The target is a RelE family toxin from a type II toxin-antitoxin system of Enterobacterales. The site spans a helical face and neighboring strands, and the binder is a nanobody (VHH).

Target sequence: MKLLFQETKSFEEDLRKLPEKLKEKVINSINEQSLSFAEKQIANSKKIKRLAQSNHCLNSESSLYELKVDLKTRVILSIDDDPLFGQVIFTLYRVVSPKDFQVALKNISEALYQRSKN

Starting nanobody: QVQLQESGGGLVQAGDSLRLSCAASGRTSSFIFMGWFRQAPGKEREFVAASGSSAYYADSVKGRFTISRNNAKNTVYLQMNSLKPEDTAVYYCVALDRLGNGWIGSAEFYSYWGQGTQVTVSS

Modelled complex:
């Protein structure tokens, strides 16, 4: 199973603003949890959870997830299985604090909804 | 600067055991992905073992080799038991410091390579 990461511009900007030690921790956390997910096909774990969505926005191939890096740091991402090519695609949207999480999630969900109407 | 330093290579007889170590420096956090490749004379580099969320082994070494790590020392170990002449190779320590695109058993997955340590198994 291959891991593929797609970094959004917003994710790159969020990551760039972090202190180097925290940036390393975020990268390590993403690598560890994405590999575990791809191997075990478990949608929820202690550190990565599928997010409930009330909107109608996405095709069945995409779901949003919260990755808990630590008490102050969250990553918002989506996971798309691509079994035809033996790969799992992780799209990385944001790195935010818990207090900013719901606003960031709302903005991502709305942006994805607008793209699905086109 | 990330640097990987292997140690523990040498000449042994078939059936013997040997333990390789690789110490990593130049990073404040431990690496999540560290591992070992080997290259016999005239052959391409071949995956041996990797330590990530779990341990991964090439079929040719399963049950004989064990990868382990000490995160406080940022060090990975390869315990090699029941060595065969076919295990003769230069063994390279590998590590990754960025998002891991591809397969953990692929050479292209890793961004850092050590200098290598020679393991020679005589019959």

Numbering is sequential along each chain and follows no antibody scheme. Initially, CDR1 lies along target E24 to L35, CDR2 meets target L35 and E39, and CDR3 reaches from the helix to target L3, F5 and E7. All structures and binding outcomes here are computed, and none comes from an assay. Each variant is compared with its parent, the best design so far.

## Variant 1: S29K

Binder S29, in CDR1, hydrogen-bonds to target E24. Lysine is disfavored by the calculation, and the parent stays. The variant cannot be placed reliably, so the cause is unclear, though losing the serine's bond may contribute.

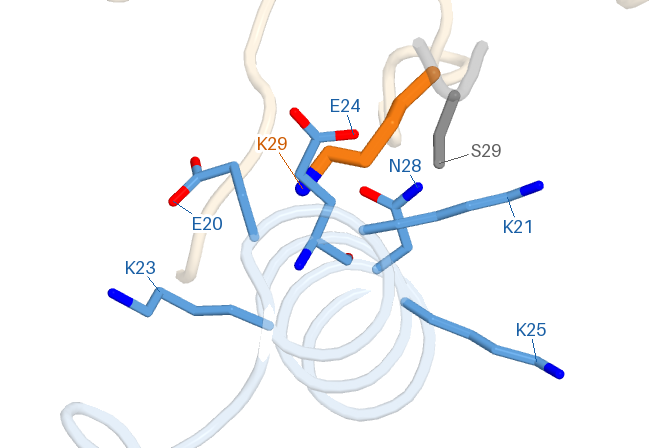
S29K laid onto the earlier pose, with the old side chain gray, the new one orange and target residues, including E20, E24 and N28, blue. In every panel, a dashed line is a polar contact in that particular model; some don't hold up in repeat predictions, and the text doesn't count them.

## Variant 2: I32P + N101S

In CDR1, I32 rests against target N28 and E32, while N101 in CDR3 hydrogen-bonds to the backbone of target F5. The pair comes out ahead in the prediction and becomes the parent. P32 meets target I27, and S101 only grazes target L3, L4 and F5. Binder R98 gains a salt bridge to target E7 and contact with I27. Binder S29 loses its bond to target E24, and binder Y56 its packing on target L35 and E39. The interface seems to resettle, but neither mutation can be credited alone.

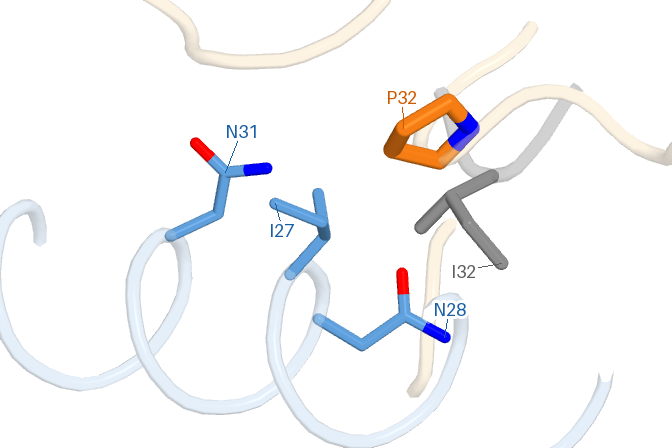
I32P near target I27, N28 and N31, with the old binder laid onto the new pose.

## Variant 3: S101D

Binder S101 lightly contacts the target strand from L3 to F5. With aspartate, predicted affinity falls, so serine stays. D101 lies against target L4, where a carboxylate may shed water without gaining a charged partner.

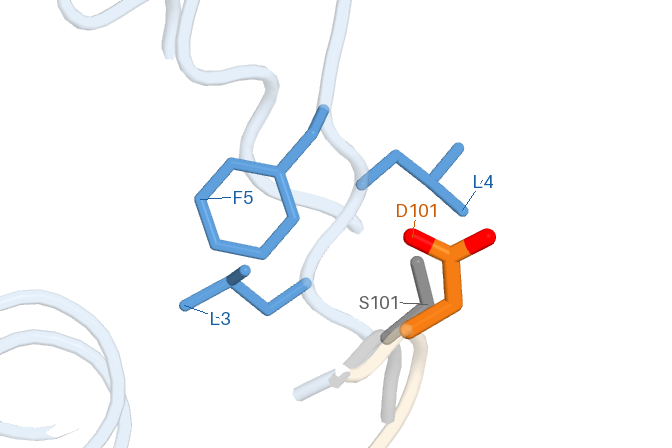
S101D beside target L3, L4 and F5.

## Variant 4: L96F

L96, in CDR3, makes only glancing contact with target N31. Phenylalanine is predicted to be severely damaging and is dropped. No dependable pose emerges, and the leucine's slight contact does not explain so large a loss.

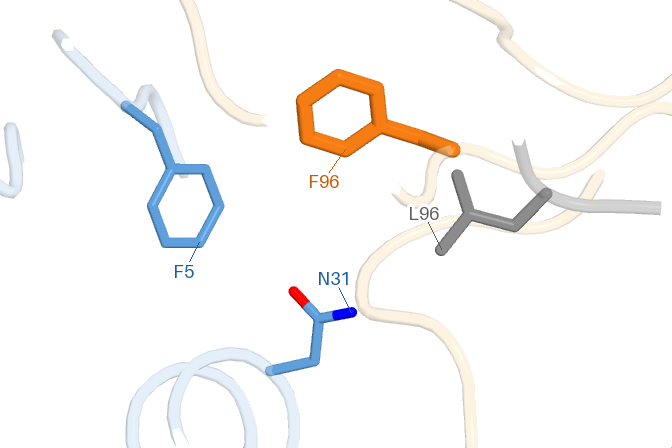
L96F with target F5 and N31.

## Variant 5: R98W

Binder R98 forms a salt bridge with target E7, leans on I27 and bonds to N31 through its backbone. Tryptophan comes out behind in the prediction and is not kept. It retains the backbone bond, hydrogen-bonds to E7 and contacts target L15, K23 and I27. Binder P32 and Y56 also pick up target N28 and E39, respectively. The added packing apparently cannot replace the charge pair.

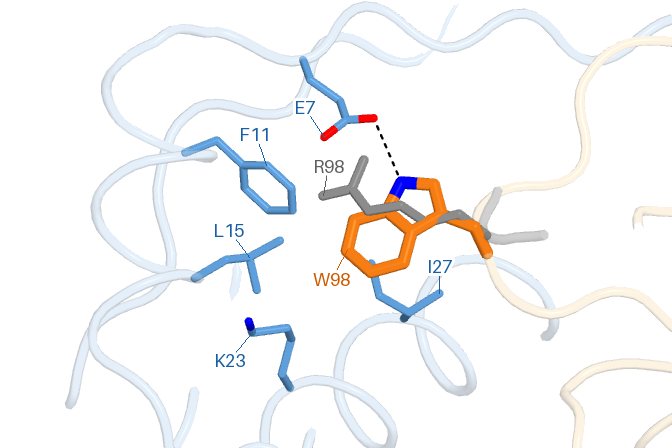
R98W among target E7, F11, L15, K23 and I27.

## Variant 6: W103Q

W103, in CDR3, sits against M1 at the target's N-terminus. Predicted affinity rises with glutamine, which is carried forward. Q103 scarcely reaches M1, so contacts do not explain the gain, although a polar side chain may suit this edge better than a large ring.

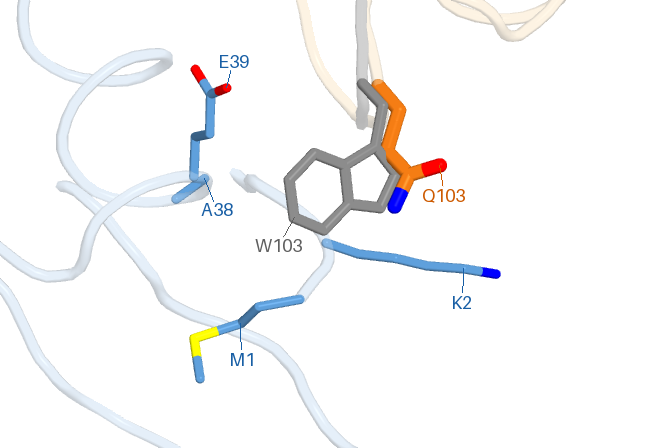
W103Q near target M1, K2, A38 and E39.

## Variant 7: G102F

Binder G102 shares a backbone-to-backbone hydrogen bond with target L3. Phenylalanine is predicted to be tolerated without benefit, and glycine remains. F102 keeps the bond and adds contacts with target K2 and L4, suggesting that the main chain matters most here.

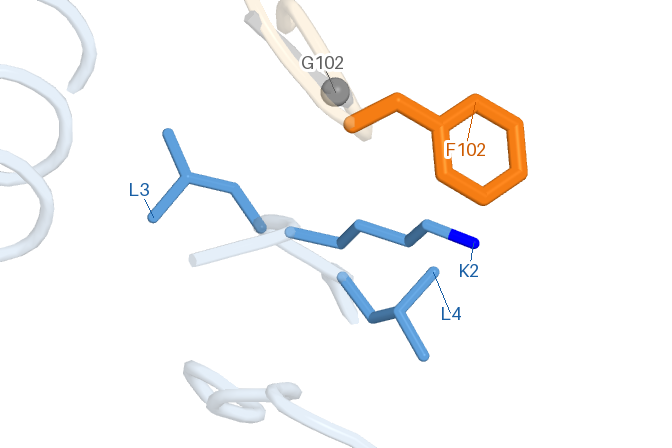
G102F alongside target K2, L3 and L4.

## Variant 8: L99K

L99, in CDR3, nestles among target F5, E7, I27 and I30. The calculation strongly disfavors lysine, leaving the parent unchanged. The variant's pose is uncertain, but a charge in this largely hydrophobic patch is probably costly even with E7 nearby.

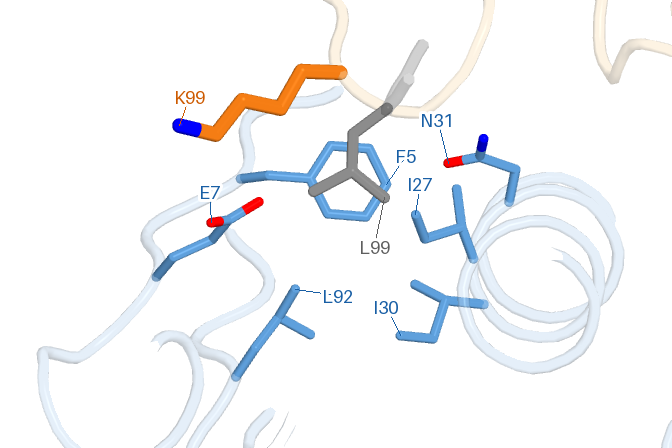
L99K amid target F5, E7, I27, I30 and L92.

## Variant 9: S29K

In the current parent, binder S29 lies against target E20 and E24. Lysine is predicted to be advantageous and is adopted. K29 forms a salt bridge with E20, while binder S30 loses its hydrogen bonds to E24. The same mutation is disfavored in the starting design, so the intervening mutations have plausibly brought E20 within useful reach.

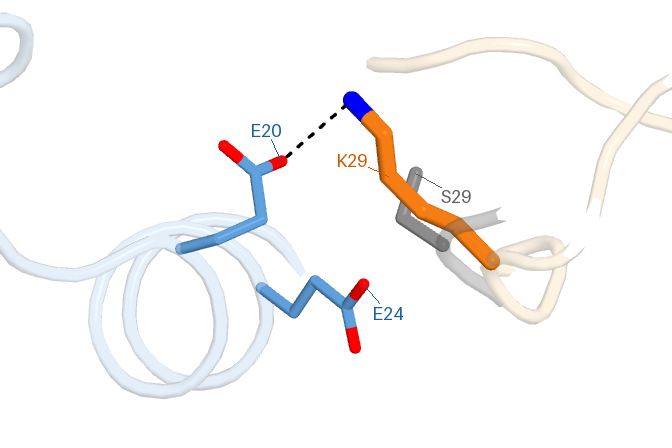
S29K with target E20 and E24.

## Variant 10: L96W

Binder L96 still only brushes target N31. With tryptophan, predicted affinity falls steeply, and leucine is retained. As with phenylalanine, the complex cannot be modelled with confidence. The leucine may help shape CDR3 in a way that aromatic rings cannot.

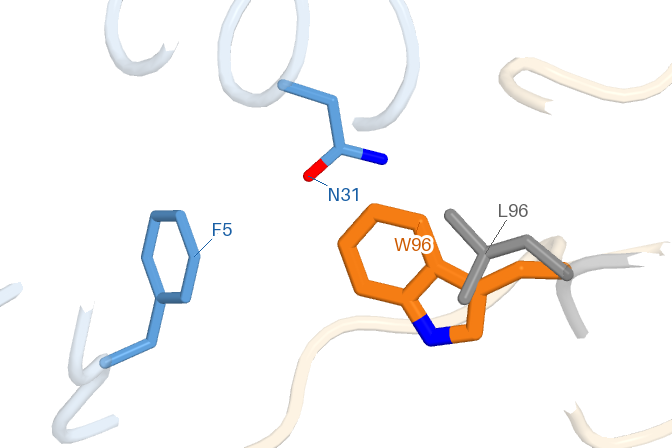
L96W near target F5 and N31.

## Variant 11: K29D + L96A

Binder K29 pairs with target E20, and binder L96 just reaches target N31. The combination comes out far behind in the prediction and is discarded. It has no reliable pose. Aspartate may be repelled by target E20 and E24, and alanine may remove support for CDR3, but the effects cannot be separated.

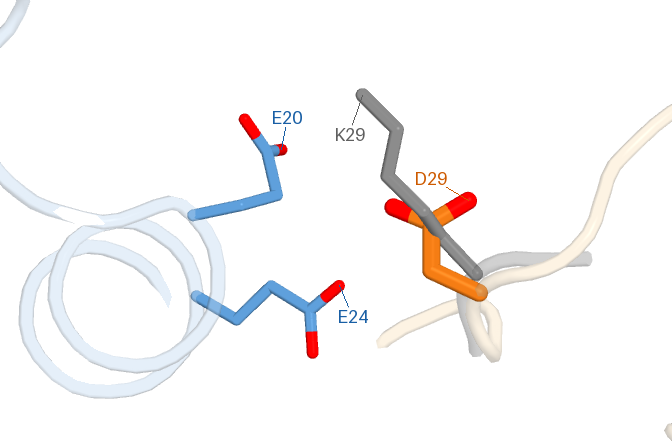
K29D laid onto the earlier pose, beside target E20 and E24.

## Variant 12: S30G + F109M

S30 in CDR1 grazes target E24, and F109 in CDR3 rests on target L35. Together, the mutations are strongly disfavored by the calculation, and neither is kept. The binder's placement becomes uncertain. A more flexible CDR1, lost aromatic packing or both could be responsible.

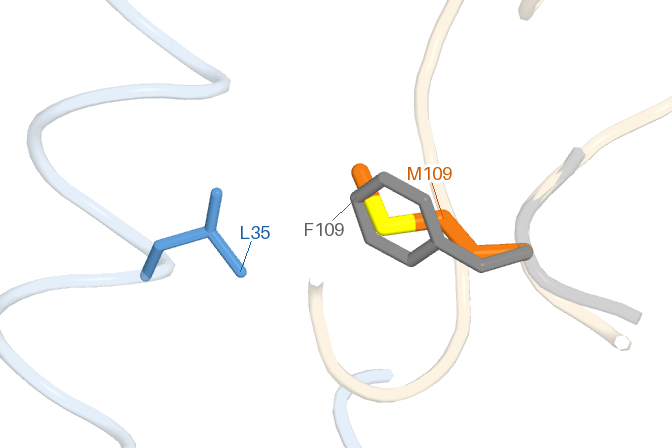
F109M next to target L35.

## Variant 13: R98S

Binder R98 engages target E7 and I27 through its side chain and N31 through its backbone. Serine is predicted to be highly damaging, so arginine stays. Only the backbone bond survives. Alongside the smaller loss with tryptophan, this suggests that both charge and reach contribute.

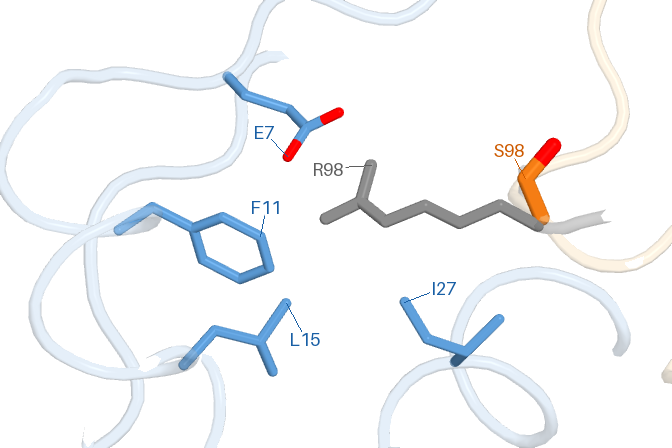
R98S with target E7, F11, L15 and I27.

## Variant 14: K29H + Q103N

Binder K29 makes its salt bridge with target E20, and Q103 in this parent contacts target K2. Predicted affinity falls, and the parent stands. H29 touches E20 without a salt bridge, while the shorter N103 has no consistent target contact. Histidine's mostly neutral state is a plausible cause, though either mutation may contribute.

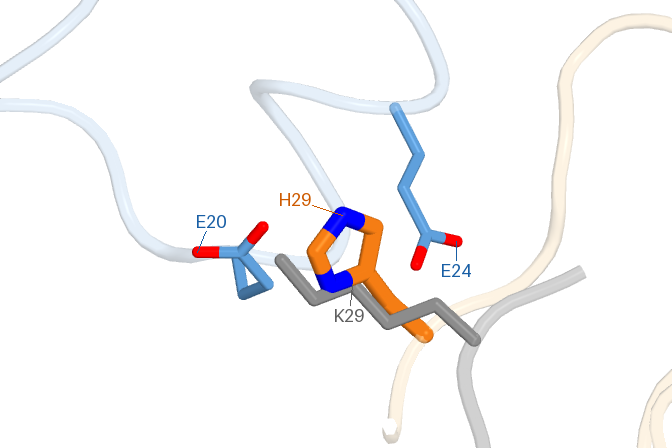
K29H beside target E20 and E24.

## Variant 15: F33I

F33, in CDR1, lies against target L35. Isoleucine is favored by the calculation and joins the parent. I33 makes only marginal contact with L35, so target contacts do not account for the improvement. The smaller side chain may fit better among the binder's own loops.

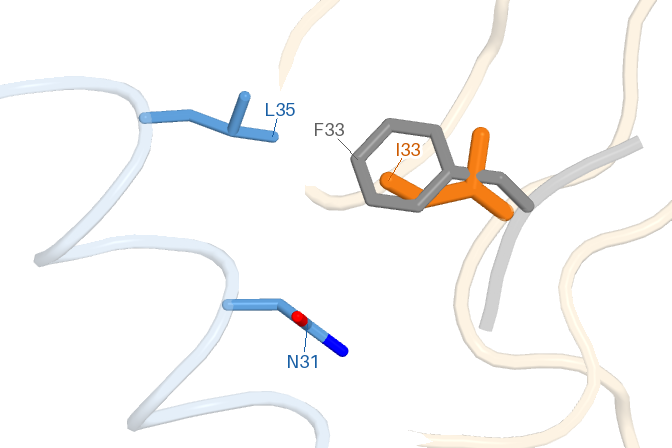
F33I near target N31 and L35.

## Variant 16: Y56D

In this parent, Y56 of CDR2 leans on target L35. Aspartate comes out far behind in the prediction and is rejected. D56 makes no persistent contact with the target. A short acid probably cannot cover the leucine and may also be repelled by target E39.

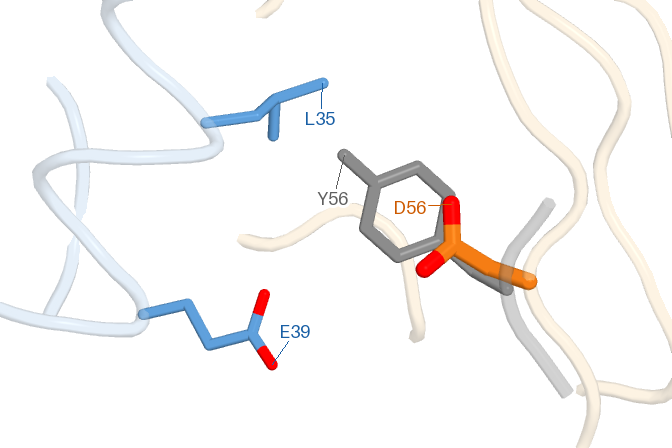
Y56D with target L35 and E39.

## Variant 17: P32K

Binder P32 lightly touches target I27, N28 and N31. Lysine is predicted to be severely damaging, and proline is kept. No trustworthy pose results. Given its sparse contacts, proline may serve mainly to hold CDR1 in a compact shape against the helix.

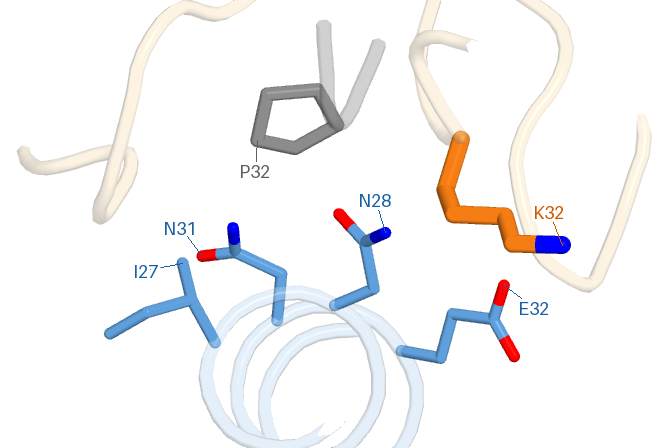
P32K among target I27, N28, N31 and E32.

## The resulting design

The best design is variant 15, which carries S29K + I32P + F33I + N101S + W103Q. It comes out far ahead of the start in the prediction, with a confidently modelled interface.

Final nanobody: QVQLQESGGGLVQAGDSLRLSCAASGRTKSFPIMGWFRQAPGKEREFVAASGSSAYYADSVKGRFTISRNNAKNTVYLQMNSLKPEDTAVYYCVALDRLGSGQIGSAEFYSYWGQGTQVTVSS

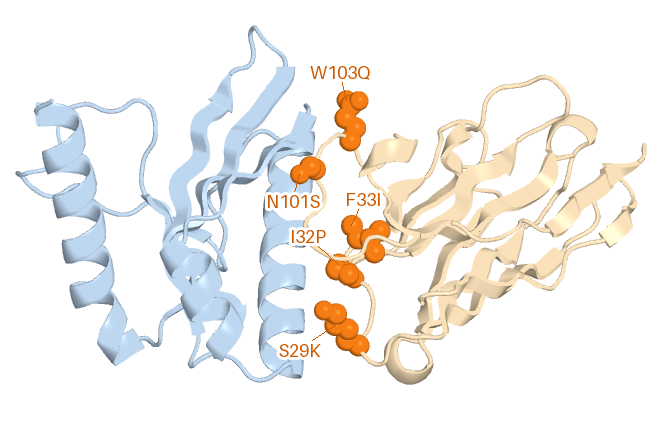
The final complex, with the target pale blue, the binder pale orange and side chains that differ from the start as orange spheres.

The predictions favor an interface centered on CDR3. Binder position 99 calls for a hydrophobic side chain such as leucine against target F5, I27 and I30, and position 98 for an arginine that pairs with target E7. Backbone hydrogen bonds join binder R98 and G100 to target N31, and binder G102 to target L3. On one flank, the large side chains of binder Y56, I104 and F109 cover target L35, while binder S53 meets target E32. On the other, a lysine at binder position 29 is favored when it can pair with target E20.

The calculation also prefers leucine at binder position 96, proline over lysine at 32, isoleucine over phenylalanine at 33 and glutamine over tryptophan at 103, despite their modest contacts. It argues against aromatic rings at 96, lysine at 99, aspartate at 56 or 101, and giving up the positive charge at 98.